A binder to this site on a glutaredoxin domain-containing protein from Saprolegniaceae has to satisfy mixed chemistry. Exposed backbone groups lie among nonpolar side chains and acidic residues, and any polar group that loses its water on binding needs a new partner. The binder here is a nanobody (VHH).

Target sequence: MATGLQFVKNAIAQHAVVVFSKTTCPYCVMAKEVLRSAGATFHVVELNRMGDEPTGDDVQNACFQLTGQRTVPNVFVSGTSIGGGSDTKALHRSGKLVPMLREAGALP

Starting nanobody: QLQLVESGGGLVQAGGSMRLSCAASGTYFVNAMGWHRQAPGKQRELVAKIQYRQTEYDDSVKGRFTISRDNTKNTVYLQMNSLKVEDTAVYYCAARLSVLDDKYYWGQGTQVTVSS

Here is the predicted structure of the unmutated complex.
Amino acid sequence: MATGLQFVKNAIAQHAVVVFSKTTCPYCVMAKEVLRSAGATFHVVELNRMGDEPTGDDVQNACFQLTGQRTVPNVFVSGTSIGGGSDTKALHRSGKLVPMLREAGALP
Amino acid sequence: QLQLVESGGGLVQAGGSMRLSCAASGTYFVNAMGWHRQAPGKQRELVAKIQYRQTEYDDSVKGRFTISRDNTKNTVYLQMNSLKVEDTAVYYCAARLSVLDDKYYWGQGTQVTVSS
Repeated sequence: MATGLQFVKNAIAQHAVVVFSKTTCPYCVMAKEVLRSAGATFHVVELNRMGDEPTGDDVQNACFQLTGQRTVPNVFVSGTSIGGGSDTKALHRSGKLVPMLREAGALP
Repeated sequence: QLQLVESGGGLVQAGGSMRLSCAASGTYFVNAMGWHRQAPGKQRELVAKIQYRQTEYDDSVKGRFTISRDNTKNTVYLQMNSLKVEDTAVYYCAARLSVLDDKYYWGQGTQVTVSS
């Protein structure tokens, strides 16, 4: 039995960058585009495409419990939430995102 | 390596205001930040914590203290208004880096003294 909490912890432990996302969310698309433009390798979890164990809602609630952010996208780098799409874009514009991605081993 | 550098402490009159700052450097990965305080003869206690946009306050400071964070600078602020003599303490910045790790990192502390 996989909990939402265990699912999130496993995903962020196994991947340098994880985006918890919904396929219909414009800010999720923006976050992925920013990450791509920065050259990152990232793993995507589409909450609205998940099955029953855990459900997408379970995973989203776990992200909120762990980070204080309920909304999607929720972008994790090296086991830390860096926020949503706007936060990711702001980090890129300030020149912090690429060094963060390099430190996390997310740049080829 | 992570460094937490506090600033802004000092002496203030009761009823006054003070703003503390704490900057995290040496890593880009800081999940949660906050402030604890330790008055003479007492244990260190949580004052305020911020994780993303969620805040938590000790009941004794609610309505008087406001925590905020600038993620692009990895800096947390504590705005302290309507200060009381009972707020006198050493204030410590605290940070937690990863959601996978419960370890807290601490600054060296800054003295806040509220005189009547």

Residues are numbered sequentially along each chain, not by an antibody scheme. At the start, CDR1 lies near target P99, M100 and E103, CDR2 covers the region around target G68, and CDR3 runs along target G79 and T80. Each mutant is made from the running best and compared with it. All structures are computed, and the outcomes describe predicted interface quality, untested by experiment.

## Mutant 1: Q51L and Y52W

With Q51L and Y52W together in CDR2, computed binding goes down. Binder Q51 originally hydrogen-bonds to the backbone of target L66, while Y52 lies against target G68, Q69 and G83 and hydrogen-bonds to D87. Neither replacement can be placed reliably. Lost polar bonds may be responsible, but the two mutations cannot be judged separately.

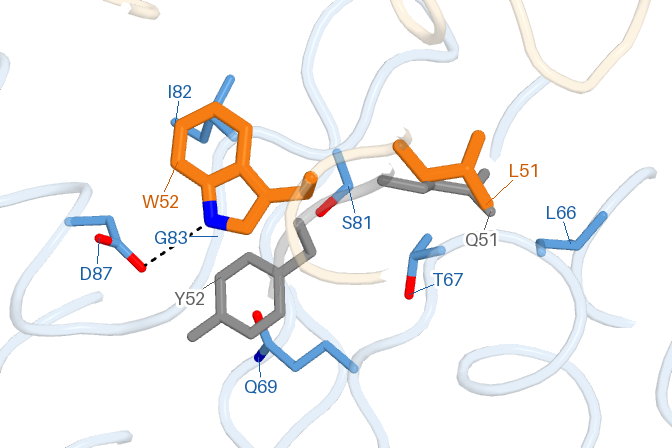
Q51L and Y52W near target L66, Q69 and D87, with old side chains gray, new ones orange and target residues blue. Throughout, dashed lines are the polar contacts of just the one model drawn; some don't hold up in repeat predictions, and the text doesn't count them.

## Mutant 2: Y28V

Y28V in CDR1 has a large positive predicted effect. The tyrosine rests on target P99 and M100, whereas valine only grazes E103. Binder F29 shifts from target V77 and S78 to S81 and I82, and binder T27 trades its hydrogen bond with target E103 for contact with P99. The benefit may therefore come from the loop resettling more than from valine itself. This mutant becomes the running best.

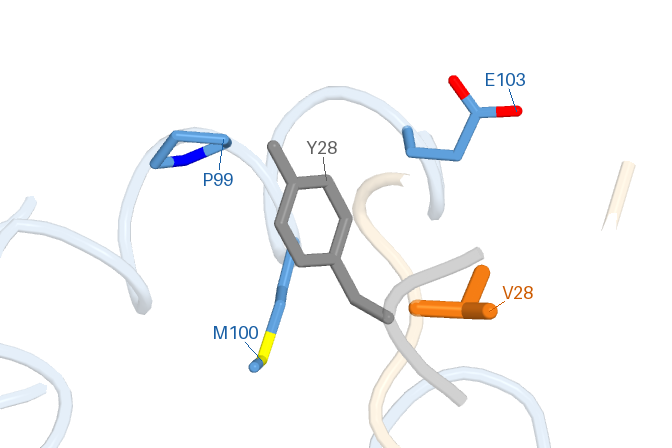
Y28V beside target P99, M100 and E103.

## Mutant 3: T27N

Computed binding goes up with T27N in CDR1. Threonine and asparagine are both small and polar, and both sit against target P99, so the contacts do not explain the gain. The running best now carries T27N and Y28V.

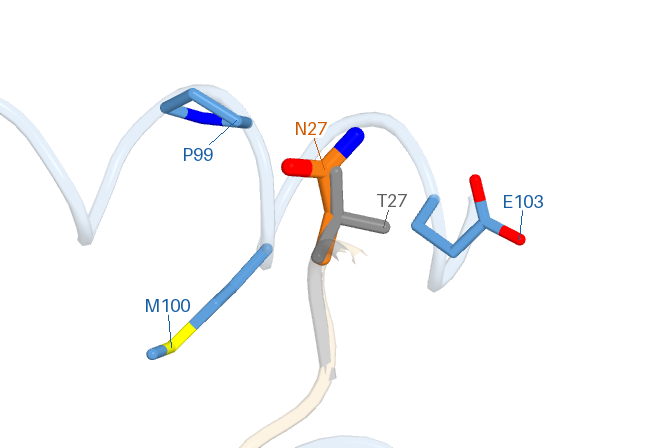
T27N with target P99, M100 and E103.

## Mutant 4: Y52E

Y52E in CDR2 sends computed binding sharply down. Tyrosine covers target G68 and Q69 in the running best, and the model finds no dependable placement for glutamate. A flat ring probably suits the backbone exposed at a glycine, while a carboxylate is costly to bury and may be repelled by target D87.

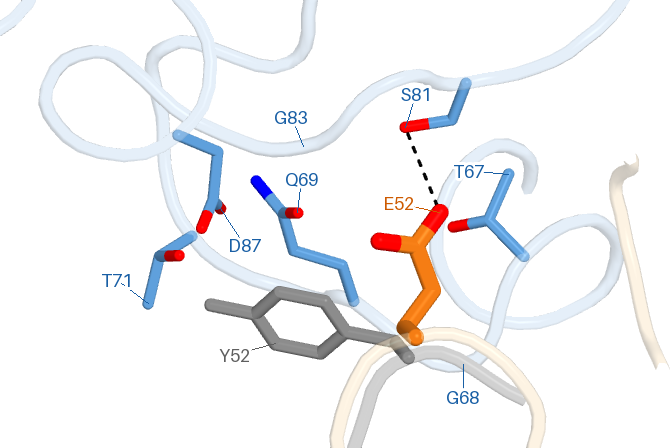
Y52E near target G68, Q69 and D87.

## Mutant 5: Y52R

The predicted effect of Y52R is strongly negative. The ring over target G68 and Q69 is removed, and the arginine's position is uncertain. Since both charges fare badly, loss of the tyrosine's fit is a likelier cause than the sign of the charge.

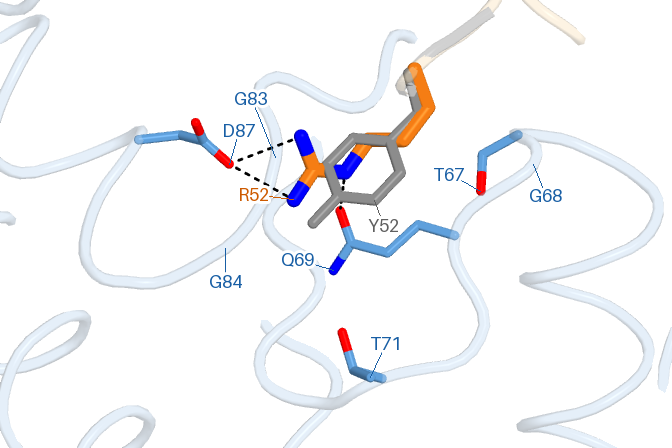
Y52R near target G68, Q69, G83 and D87.

## Mutant 6: F29I

With F29I in CDR1, computed binding goes down. Phenylalanine contacts target S81 and the nonpolar cluster of I82, L91 and M100. Isoleucine keeps the cluster and adds a backbone hydrogen bond to target T80, but leaves S81, and binder N31 loses its bond to that residue's backbone. New hydrogen bonds from binder N27 to target E103 and from binder S98 to target G79 do not compensate. The smaller, branched side chain may fill the site less well.

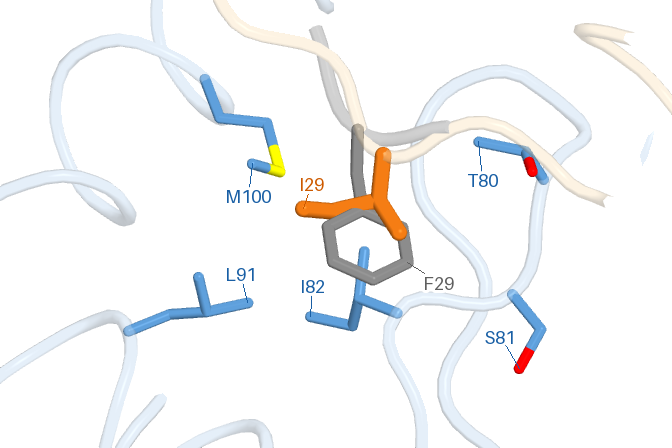
F29I among target S81, I82, L91 and M100.

## Mutant 7: N31Q

N31Q in CDR1 leaves computed binding about the same. Both amides hydrogen-bond to the backbone of target S81, while a bond from the binder's backbone to target T80 gives way to simple packing. Binder Q51 and S98 gain bonds to the backbone of target T67 and G79, respectively. These changes appear to balance, and the running best keeps N31.

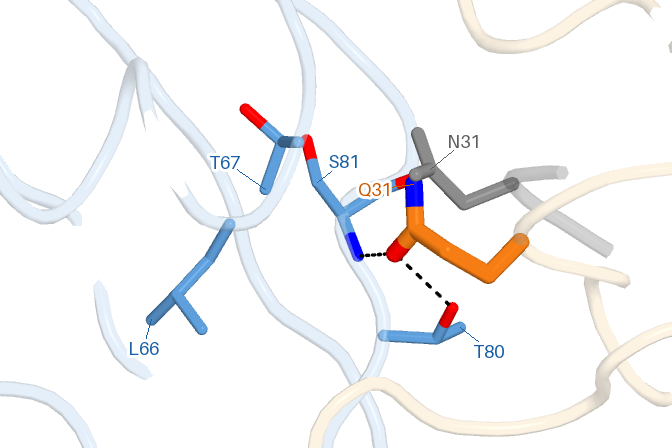
N31Q beside target L66, T67, T80 and S81.

## Mutant 8: N27L

The CDR1 mutation N27L has a negative predicted effect. Asparagine leans on target P99, whereas leucine meets E103 instead. A purely nonpolar side chain has nothing to offer a carboxylate, which may make this a poor exchange.

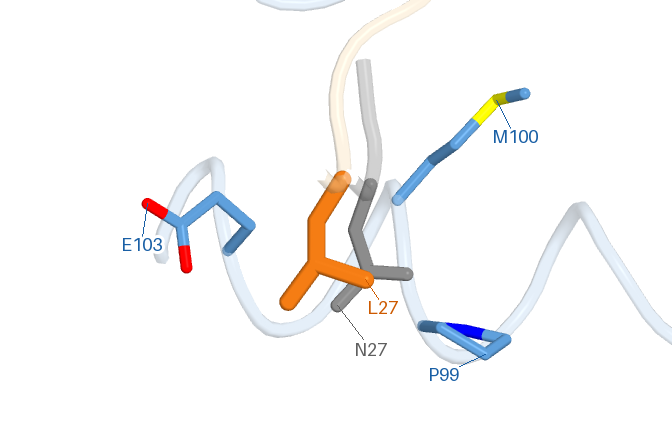
N27L near target P99, M100 and E103.

## Mutant 9: F29M

Computed binding falls with F29M. Methionine still reaches target I82, L91 and M100 but touches T80 in place of S81, and binder N31 again loses its bond to the target S81 backbone. As with isoleucine, hydrophobicity seems to preserve the general location without reproducing the fit of a rigid ring.

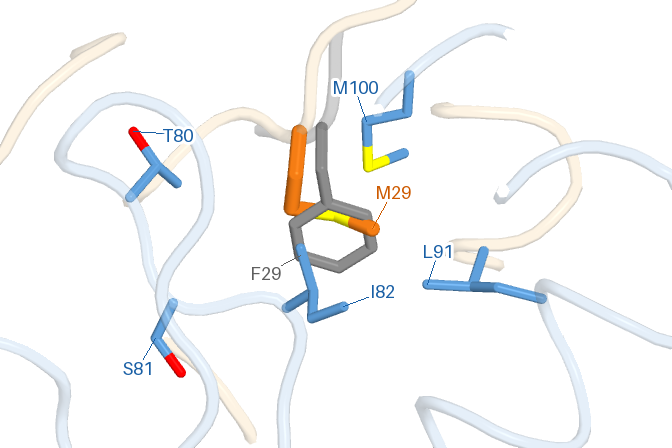
F29M among target T80, I82, L91 and M100.

## Mutant 10: F29D

For F29D, the predicted effect is large and negative. Aspartate has no trustworthy modelled position, so its contacts are unknown. Putting a short, charged group where phenylalanine meets target I82, L91 and M100 would sacrifice packing and incur a desolvation cost, consistent with a steeper drop than either nonpolar replacement causes.

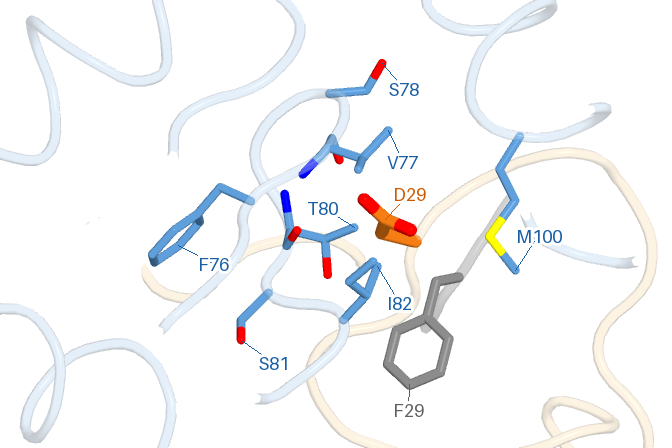
F29D, laid onto the earlier design's pose, near target T80, I82 and M100.

## Mutant 11: Y52P

Y52P in CDR2 lowers computed binding greatly. Where tyrosine lies across target G68 and Q69, proline only skims T67, Q69 and S81. Contacts gained elsewhere, including binder R53 against target Q69, do not make up the difference. Proline lacks the reach of the aromatic ring and may also strain the loop.

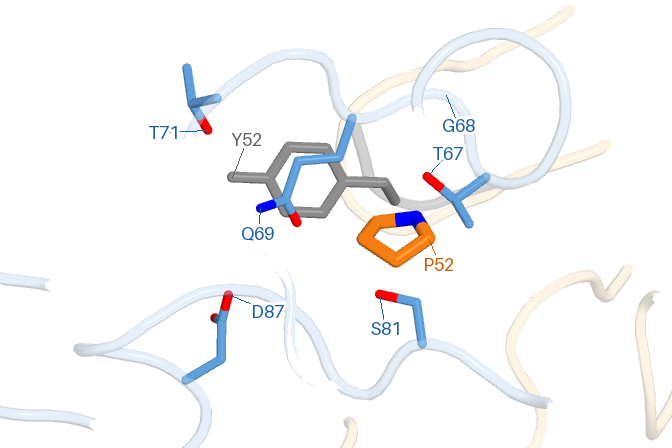
Y52P near target T67, G68, Q69 and S81.

## Mutant 12: V28Y and V30P

When V28Y and V30P are combined in CDR1, computed binding goes up. Both positions remain marginal to the interface: V28 brushes target M100 and E103, Y28 brushes only E103, and either residue at position 30 just reaches target T80. Their neighbours change more. The backbone of binder F29 gains a hydrogen bond to target T80, and binder N31 switches its bond from the backbone of target S81 to that of L66. In CDR3, S98 gains a bond to target G79.

Proline may hold the loop in a favourable shape, although neither mutation is tested alone in this background. The return of Y28 shows that tyrosine there is compatible with a better-ranked design. Both mutations join T27N in the running best.

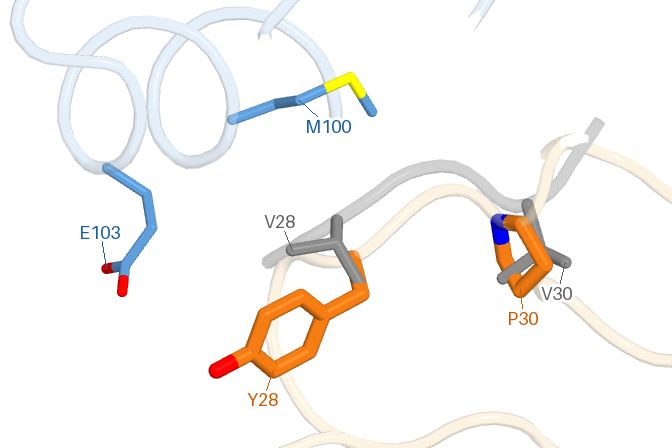
V28Y and V30P with target M100 and E103.

## Mutant 13: Q51Y

Q51Y in CDR2 has a strongly negative predicted effect. Glutamine touches target T67 and hydrogen-bonds to the L66 backbone, while tyrosine contacts T67 and G68 without that bond. Bonds from binder N31 to target L66 and from binder L97 to target T80 also disappear, suggesting that the bulky ring disturbs the seating of all three CDRs.

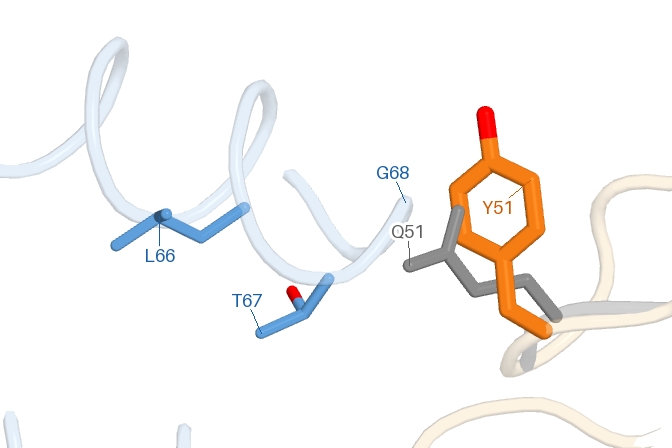
Q51Y beside target L66, T67 and G68.

## Mutant 14: N27K

The predicted effect of N27K in CDR1 is neutral. Lysine gives up the contact with target P99 for a salt bridge with E103, to which binder Y28 also gains a hydrogen bond. Exposed ion pairs compete with water and restrict flexible side chains, which may cancel the benefit. The running best keeps N27.

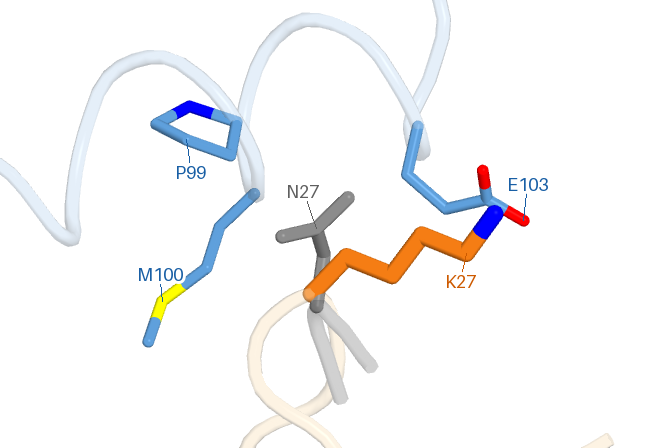
N27K with target P99, M100 and E103.

## Mutant 15: Q54Y

Computed binding goes down with Q54Y in CDR2. Glutamine hydrogen-bonds to the backbone of target G68, whereas tyrosine only rests against G68 and F64. Binder R53 also loses its salt bridge with target D87. The added aromatic contact apparently does not repay these polar losses.

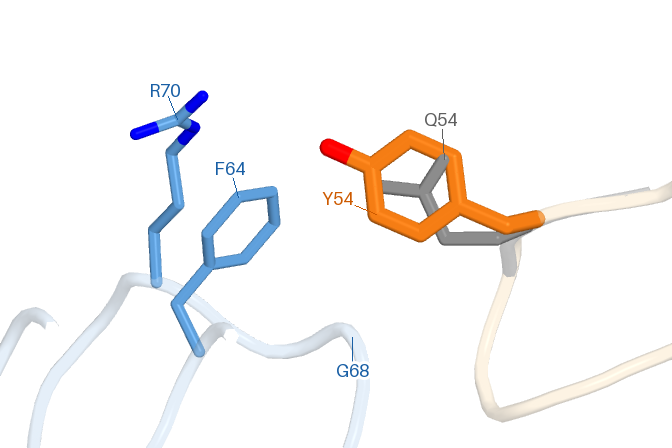
Q54Y near target F64, G68 and R70.

## Mutant 16: N27T

N27T in CDR1 leaves computed binding essentially unchanged, and the running best stands. Either residue contacts target P99. The earlier advantage of asparagine over threonine does not recur, so it may depend on the neighbouring loop sequence.

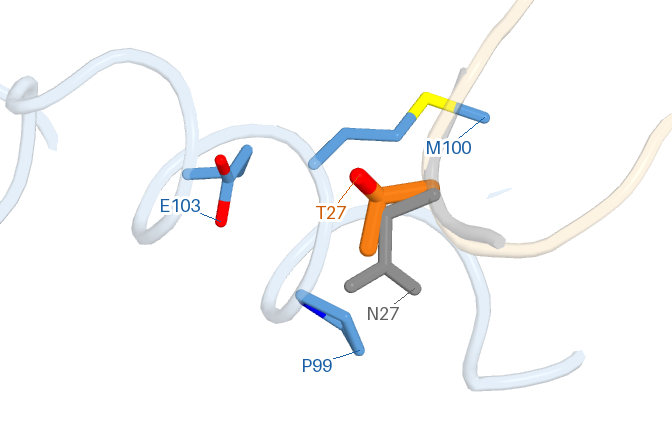
N27T beside target P99, M100 and E103.

## The resulting design

The overall best is mutant 12, which differs from the start by T27N and V30P. Its predicted binding is far better than the start's, and its interface is modelled with confidence.

Final nanobody: QLQLVESGGGLVQAGGSMRLSCAASGNYFPNAMGWHRQAPGKQRELVAKIQYRQTEYDDSVKGRFTISRDNTKNTVYLQMNSLKVEDTAVYYCAARLSVLDDKYYWGQGTQVTVSS

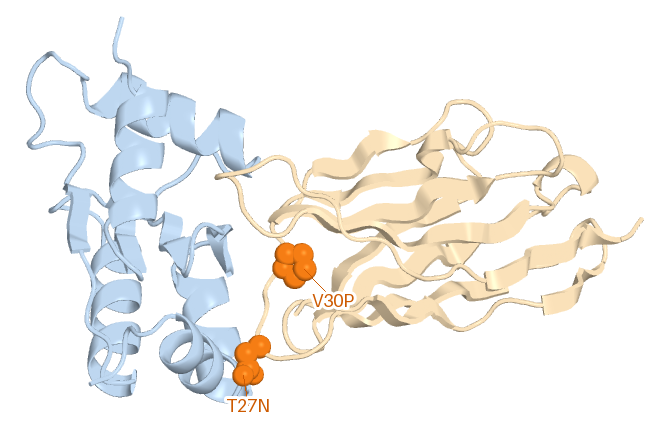
The whole final complex, with the target pale blue, the binder pale orange and side chains that differ from the start as orange spheres.

## What the target asks of a binder

The predictions favour two aromatic residues on the binder: F29 against target S81, I82, L91 and M100, and Y52 over target G68 and Q69. Around them they favour polar partners, with binder Q51 and Q54 bonding to the backbone of target L66 and G68. An amide at binder position 31 also bonds to target backbone, and asparagine and glutamine perform alike where compared.

The modelled interface further includes the salt bridge from binder R53 to target D87, hydrogen bonds from binder L97, S98 and V99 to target G79 and T80, and binder L100 against target K9, I12 and A13. These positions are not varied, so their preferences remain untested.

At the edge of the site, the predictions favour P30 together with Y28. Binder position 27 accepts asparagine, threonine or lysine in that setting, while leucine fares worse in an earlier one. The changes to avoid are charge at 29 or 52, proline at 52, isoleucine or methionine in place of F29, and tyrosine in place of the backbone-bonding glutamines at 51 and 54.